The target is the biotin carboxyl carrier protein of acetyl-CoA carboxylase from Alphaproteobacteria, possibly a single domain of it.

Target sequence: MADIQSPLPGTFYHRPTPEDAPYKSKGDAVAMGDVIGLVEVMKTFIEVKAEIEGTFGGYVSDNEGAVTAGQVLATLDE

Starting nanobody, numbered sequentially along the chain: QVKLEESGGGLVQAGGSLRLSCAASGSFDYRYYIGWFRQAPGKEREFVADINADWGKKYYADSVKGRFTIYRDNYKNTVYLQMNSLKPEDTAVYYCNAENPALGLNYWGQGTQVTVSS

Co-folded model of the target and the binder:
């Protein structure tokens, strides 16, 4: 199990817009470079990308929630 | 292209209220911030407030916090600025602005005059 962490403090989003499905759901295959979420920092949206491949374990941090640098956002199994 | 139309400016006495509207039209991508800047004569344009068009996160300049409220309609096509407890220092041309920093996009309205008399 690996953790996907926030690069910066900000607001975390699971999906591109409120109307879209989340980038990933538990059990989804994840390839290296896949976007799993967004962190909004001072009106800049930073894509959070998987740095390894695996199976998506789920989001740990809440959608639209405040996050700090290094906070676990999601997990990957394998 | 994004087109912005402001309305709601005018003359008001100090302590009064105005509500500005900015109707946005055209092709929108997501992650836009729509809001307001203002420019008084002889001064630089300054940020007032904006709101994320999708998620609704709001930002205010310190000089207007507690007096101004920004909000959007249910369809996200119009952004309002409720300006309460107006001061002569709030006198300026107010410009609607739509910005997408990730795409380097920035659109401006023509401006609406707000004049606060003592």
């Amino acid at each position: 199990m690996a953790d996907i962490q926030s690069p910066l403090p900000g607001t975390f989003y699971h999906r591109p817009t409120p109307e879209d499905a989340p980038y990933k759901s538990k059990g989804d295959a994840v390839a290296m470079g896949d976007v799993i979420g967004l962190v909004e920092v001072m009106k800049t949206f930073i894509e959070v990308k998987a740095e390894i491949e695996g199976t998506f374990g789920g989001y740990v941090s809440d959608n639209e929630g405040a996050v700090t640098a290094g906070q676990v956002l999601a997990t990957l199994d394998e | 292209q994004v087109k912005l139309e402001e309305s709601g400016g005018g003359l008001v006495q100090a302590g009064g209220s105005l509500r500005l509207s900015c109707a946005a039209s055209g092709s929108f991508d997501y992650r836009y911030y729509i809001g307001w800047f203002r420019q008084a004569p002889g001064k630089e344009r300054e940020f007032v407030a904006d709101i994320n068009a999708d998620w609704g996160k709001k930002y205010y300049a310190d000089s207007v916090k507690g007096r101004f409220t920004i909000y959007r309609d249910n369809y996200k096509n119009t952004v309002y600025l409720q300006m309460n407890s107006l001061k002569p220092e709030d006198t300026a041309v107010y410009y609607c602005n739509a910005e997408n920093p990730a795409l380097g996009l920035n659109y401006w309205g023509q401006g609406t005059q707000v004049t606060v008399s003592s």

All structures and binding effects described here are inferred by computation, and none has been observed experimentally.

The starting nanobody is the first reference, and it has no reliably modelled position on the target. What happens with Y33A + D54S, which shorten a side chain in CDR1 and remove a charge in CDR2?

Prediction: The mutant is inferior by the score and is dropped. It cannot be placed reliably either, so contacts offer no explanation, and neither replacement can be singled out.

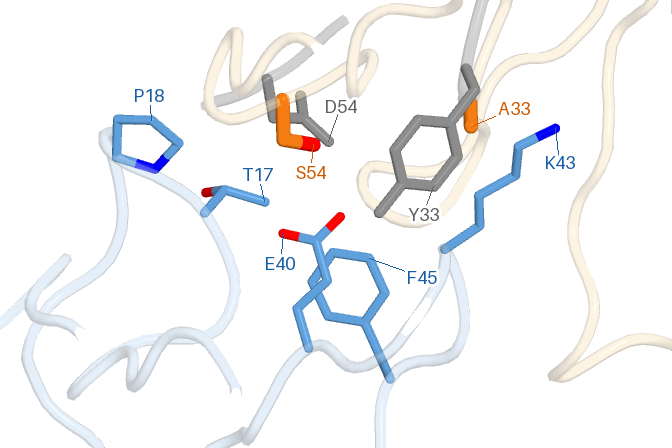
Y33A + D54S near target T17, P18, E40, K43 and F45, with old side chains in gray, new ones in orange and target residues in blue. Throughout, dashed lines are the polar contacts of just the one model drawn; only those that persist from model to model count as bonds in the text.

How does the nanobody respond to Y59F, which takes the hydroxyl off a CDR2 tyrosine whose contacts are still undefined?

Prediction: The score is essentially unchanged, and the reference stays. With neither design dependably docked, this says little about what the hydroxyl could do in an interface.

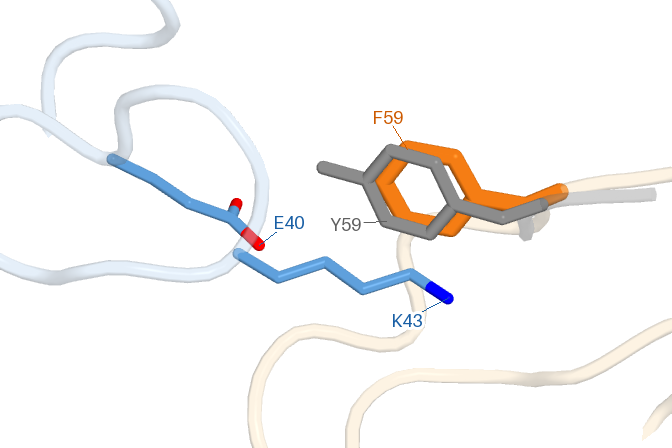
Y59F with target E40 and K43.

D54 in CDR2 also has no established partner. What does D54Y do on its own?

Prediction: The modelled interaction gets much stronger, and this mutant becomes the reference. A credible complex emerges, with Y54 lying against T17 and P18 in a target loop. Aromatic rings pair well with proline, so the broad tyrosine face probably supplies an anchor that the short, charged aspartate could not.

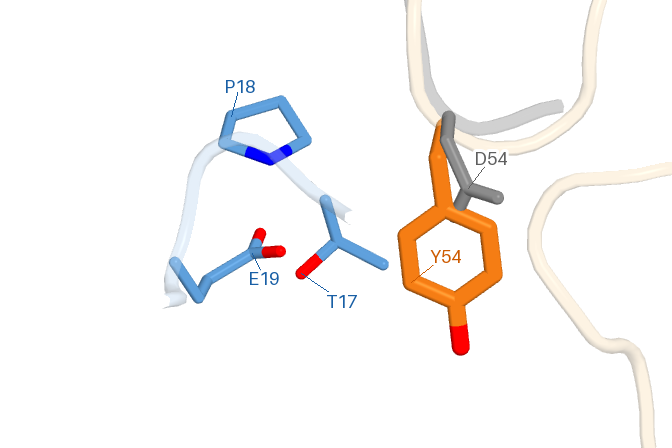
D54Y with target T17, P18 and E19.

Binder Y54 now rests on target T17 and P18. Its neighbour W55 contacts target Y13, R15, P16, T17, P18, F45 and E64, and hydrogen-bonds to the P16 backbone. What follows from Y54N + W55K?

Prediction: This mutant is far inferior by the score and has no dependable docking, so it is discarded. Exchanging both rings for polar side chains probably removes much of the buried surface, although their separate shares cannot be told from this pair.

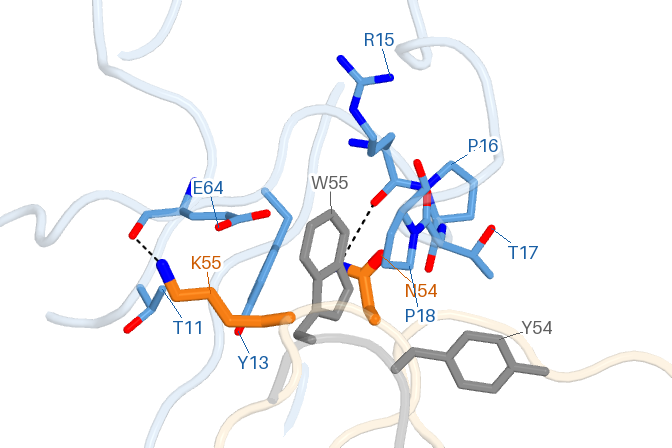
Y54N + W55K with target T11, Y13, R15, P16, T17, P18 and E64.

In CDR1, Y33 hydrogen-bonds to target E40 and leans against K43 and F45. How does Y33H compare?

Prediction: The modelled interaction gets weaker, and Y33 stays. H33 keeps the bond to E40 and the contact with K43, even adding a hydrogen bond to the K43 backbone, but it no longer reaches F45. The larger ring's nonpolar contact seems to be worth more than the extra bond.

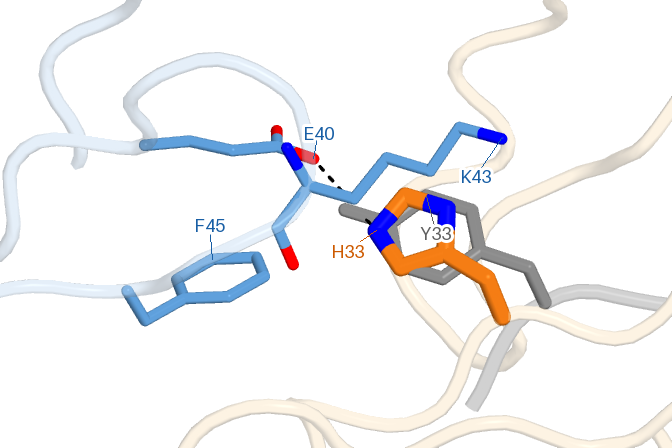
Y33H with target E40, K43 and F45.

Within CDR2, A53 makes no lasting contact, while K57 hydrogen-bonds to target T11 and lies against E40. What is the effect of A53V + K57P?

Prediction: The mutant is superior by the score, and both replacements pass into the reference. V53 has no lasting contact either, and P57 stays against E40 without the bond to T11. Meanwhile binder Y59 gains contact with target M42 and hydrogen bonds to the backbones of M42 and K43. A stiffer or reshaped CDR2 may present Y59 better, but neither replacement can be credited alone.

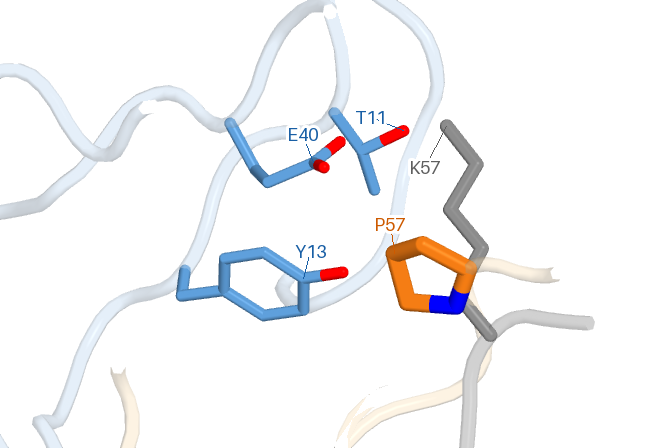
K57P with target T11, Y13 and E40.

Y33G removes the CDR1 side chain that bonds to target E40 and meets K43 and F45. How does this mutant fare?

Prediction: It is far inferior by the score, cannot be placed with confidence and is set aside. Glycine offers neither a ring nor a hydroxyl, and it may also loosen the loop.

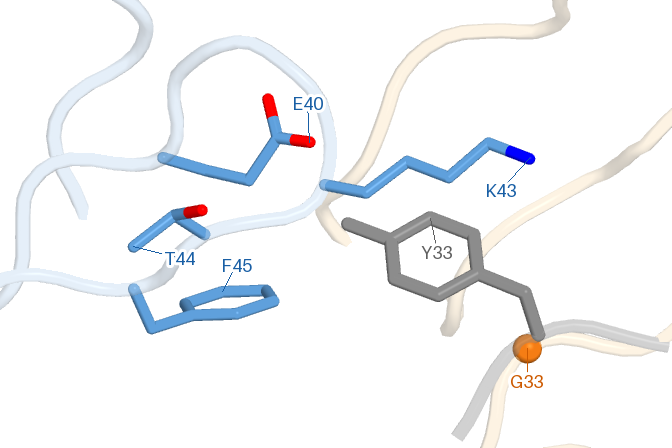
Y33G, laid onto the earlier design's pose, with target E40, K43, T44 and F45.

N52 in CDR2 only grazes target F45. What comes of N52P?

Prediction: The modelled interaction gets much weaker, so N52 is retained. The mutant has no reliable docking, a result hard to explain by the loss of so light a contact. Proline restricts the backbone and lacks an amide hydrogen, so it may distort the loop carrying binder Y54 and W55.

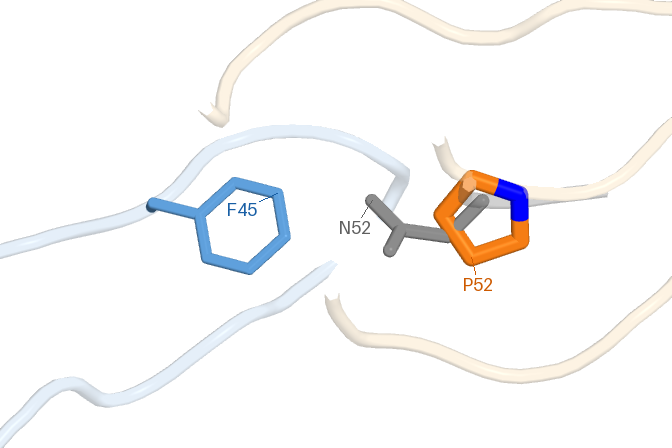
N52P with target F45.

W55 in CDR2 spans target Y13, R15 through P18, F45 and E64, with a hydrogen bond to the P16 backbone. What happens when W55Y puts a different aromatic residue there?

Prediction: The score marks this mutant as far inferior, and W55 stays. No trustworthy complex remains. Aromatic character alone seems insufficient: tyrosine covers less surface than tryptophan and lacks the ring NH that probably bonds to P16.

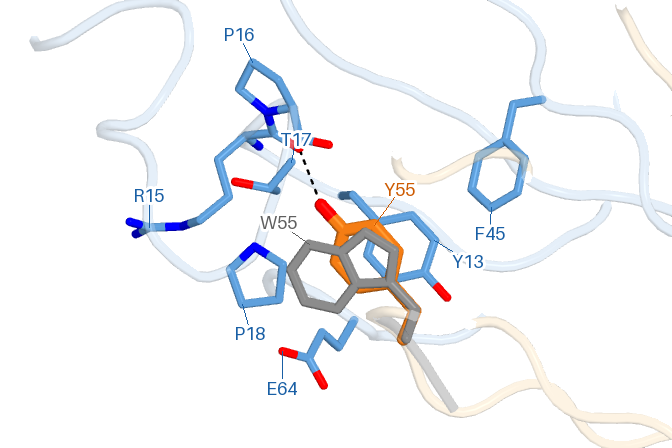
W55Y with target Y13, R15, P16, T17, P18, F45 and E64.

R31 in CDR1 brushes target F45. How does the shorter, neutral side chain of R31N perform?

Prediction: The modelled interaction gets weaker, leaving the reference as it is. N31 brushes F45 just as lightly, so contacts do not explain the difference. Lost positive charge could matter against this acidic target, but that is conjecture.

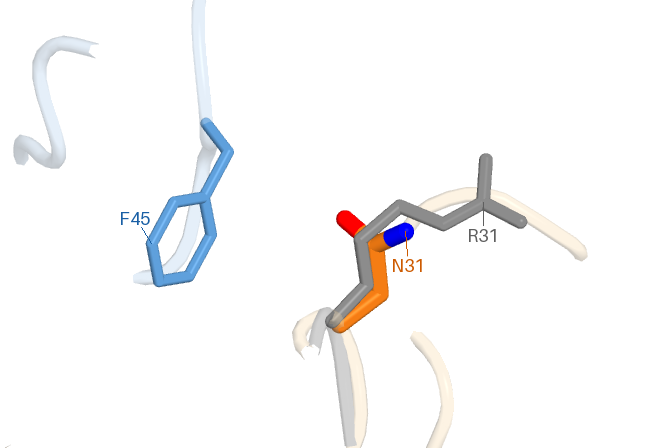
R31N with target F45.

D50 in CDR2 forms a salt bridge with target K43. What does D50W bring?

Prediction: A mutant far inferior by the score, with no convincing placement, which is not kept. Tryptophan cannot balance the lysine's charge, and its bulk may crowd the area where binder Y33 and Y59 also meet K43.

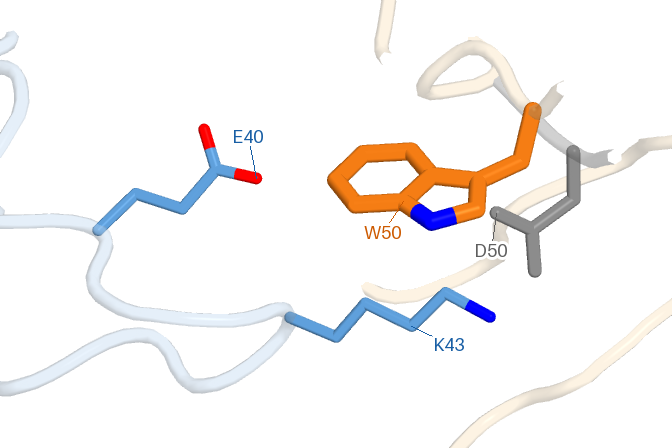
D50W with target E40 and K43.

Y54 lies against target T17 and P18. What happens if Y54D restores the original CDR2 aspartate now that V53 and P57 are present?

Prediction: The modelled interaction gets much weaker, and the reference keeps Y54. D54 still touches T17 but misses P18, and binder Y30 loses its contact with target P16. The ring thus appears to cover the proline and to help seat CDR1 as well.

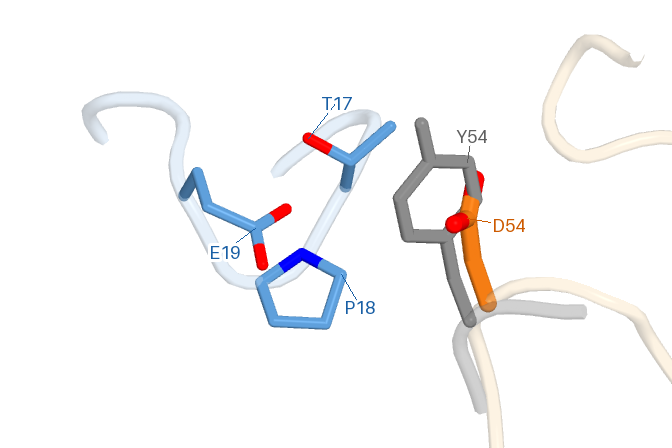
Y54D with target T17, P18 and E19.

In CDR3, P101 makes only a glancing contact with target K43. What is the result of P101V?

Prediction: By the score, the mutant is inferior, so P101 remains. V101 has no persistent target contact. Because the original contact is so faint, proline's hold on the shape of CDR3 may be the more important loss.

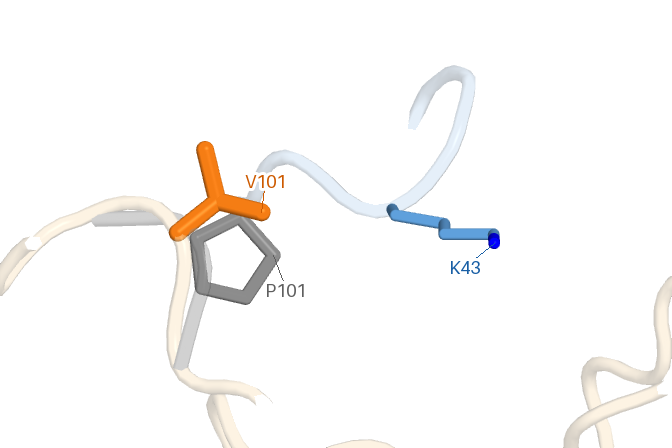
P101V with target K43.

G104, also in CDR3, has no persistent contact with the target. What does G104D do?

Prediction: The modelled interaction gets stronger, and D104 joins the reference. It has no persistent contact either, so the interface does not account for the gain. Replacing a flexible glycine might steady the loop.

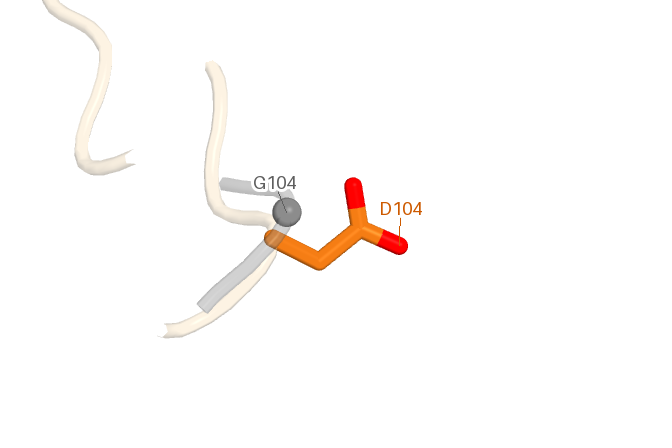
G104D, with no target residue close enough to be drawn.

Y33I places a branched, nonpolar side chain in CDR1, where tyrosine bonds to target E40 and rests against K43 and F45. How does it compare with the reference?

Prediction: It is far inferior by the score, lacks a reliable docking and is dropped. Hydrophobic bulk alone does not seem to serve. Histidine's milder loss, set beside glycine and isoleucine, suggests that the site favors a flat ring able to hydrogen-bond to E40.

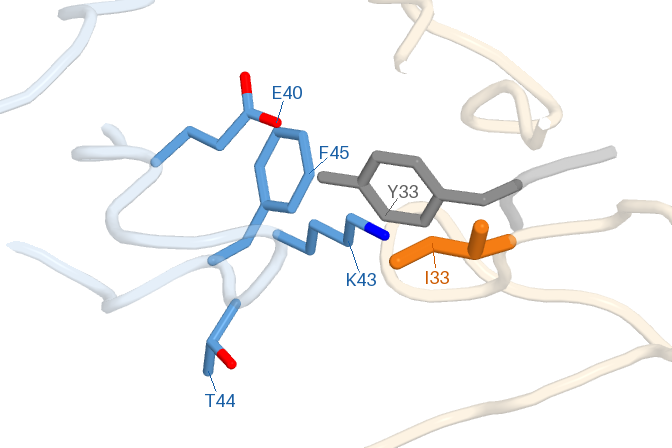
Y33I with target E40, K43, T44 and F45.

What about Y54R, which trades the CDR2 ring on target T17 and P18 for a long, positively charged side chain?

Prediction: The modelled interaction gets much weaker, and Y54 stays. R54 reaches T17 but not P18, and a new contact between binder P57 and target Y13 does not compensate. Since aspartate and arginine both fall short despite opposite charges, covering P18 is probably what counts.

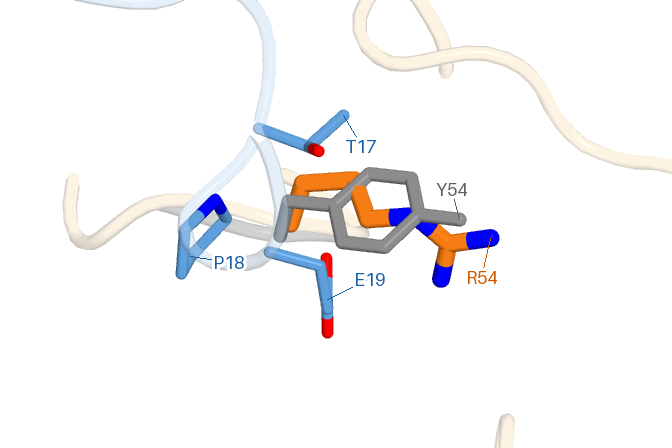
Y54R with target T17, P18 and E19.

The reference now includes D104, and its D50 still forms a salt bridge with target K43. What does D50W do in this background?

Prediction: Again the mutant is far inferior by the score and is discarded. This time it can be placed, with W50 against K43, but the salt bridge is gone. Binder N52 also loses target F45, and binder Y59 loses its contact and backbone bond with M42. The large ring probably displaces its neighbours as well as removing the charge pair.

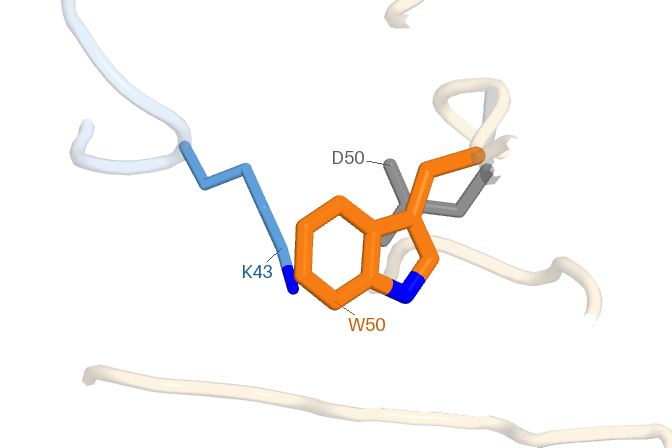
D50W with target K43.

Y59 in CDR2 hydrogen-bonds to target E40 and to the backbones of M42 and K43, and lies against both of those residues. How does Y59S, with its hydroxyl on a shorter side chain, fare?

Prediction: The modelled interaction gets much weaker, so Y59 is kept. S59 makes no stable contact, and binder N52 loses target F45. The ring probably provides both contact surface and reach for the hydroxyl. The neutral Y59F result comes from a design with no defined complex, so it cannot separate these roles.

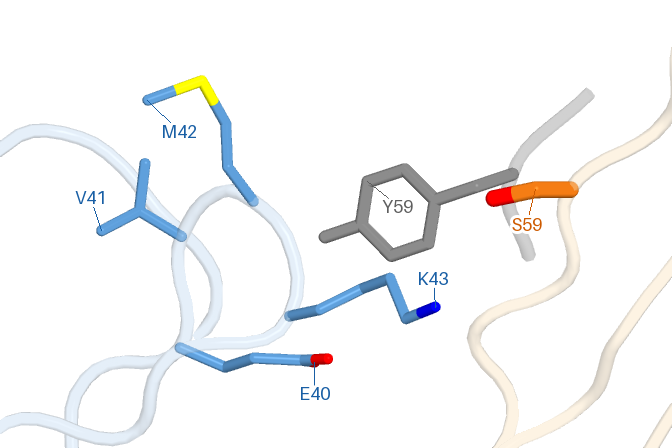
Y59S with target E40, V41, M42 and K43.

E99 in CDR3 just skims target K43. What follows from E99T, which removes its negative charge?

Prediction: The score is about level, and the reference is unchanged. T99 has no lasting target contact. Unlike D50, this acid forms no salt bridge with K43 and appears to contribute little.

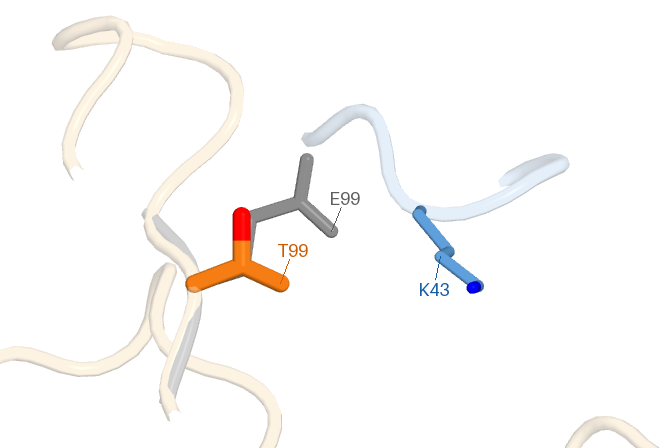
E99T with target K43.

The best design overall carries A53V + D54Y + K57P + G104D. It is far superior to the start by the score, and its predicted interface is moderately confident.

Final sequence: QVKLEESGGGLVQAGGSLRLSCAASGSFDYRYYIGWFRQAPGKEREFVADINVYWGPKYYADSVKGRFTIYRDNYKNTVYLQMNSLKPEDTAVYYCNAENPALDLNYWGQGTQVTVSS

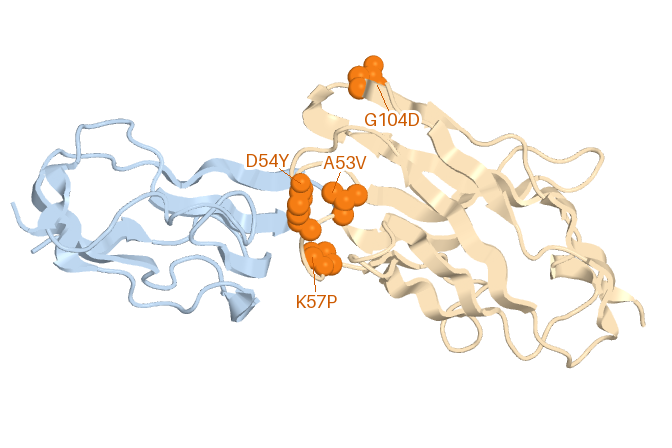
The final complex, with the target in pale blue, the binder in pale orange and side chains that differ from the start as orange spheres.

The predictions favor a binder that covers two neighbouring target patches, mainly through CDR2 with help from CDR1. Around the target's R15 to P18 loop, they favor large aromatic side chains: tyrosine at binder position 54 over T17 and P18, and tryptophan at 55, spreading from Y13 to F45 and E64 while bonding to the P16 backbone. Binder Y30 adds contact with target P16, L38 and F45, although no mutant tests it.

Around target E40, M42 and K43, the predictions favor rings that also hydrogen-bond, namely tyrosines at binder positions 33 and 59, and a small acid at 50 to pair with K43. Binder N52 meets target F45, and P57 meets E40. V53 with P57, and D104, are also favored, perhaps through loop shape, while R31 and P101 are worth keeping despite their faint contacts.

The predictions disfavor smaller or non-aromatic residues at binder positions 33, 55 and 59, either charge at 54, a bulky neutral ring at 50 and proline at 52.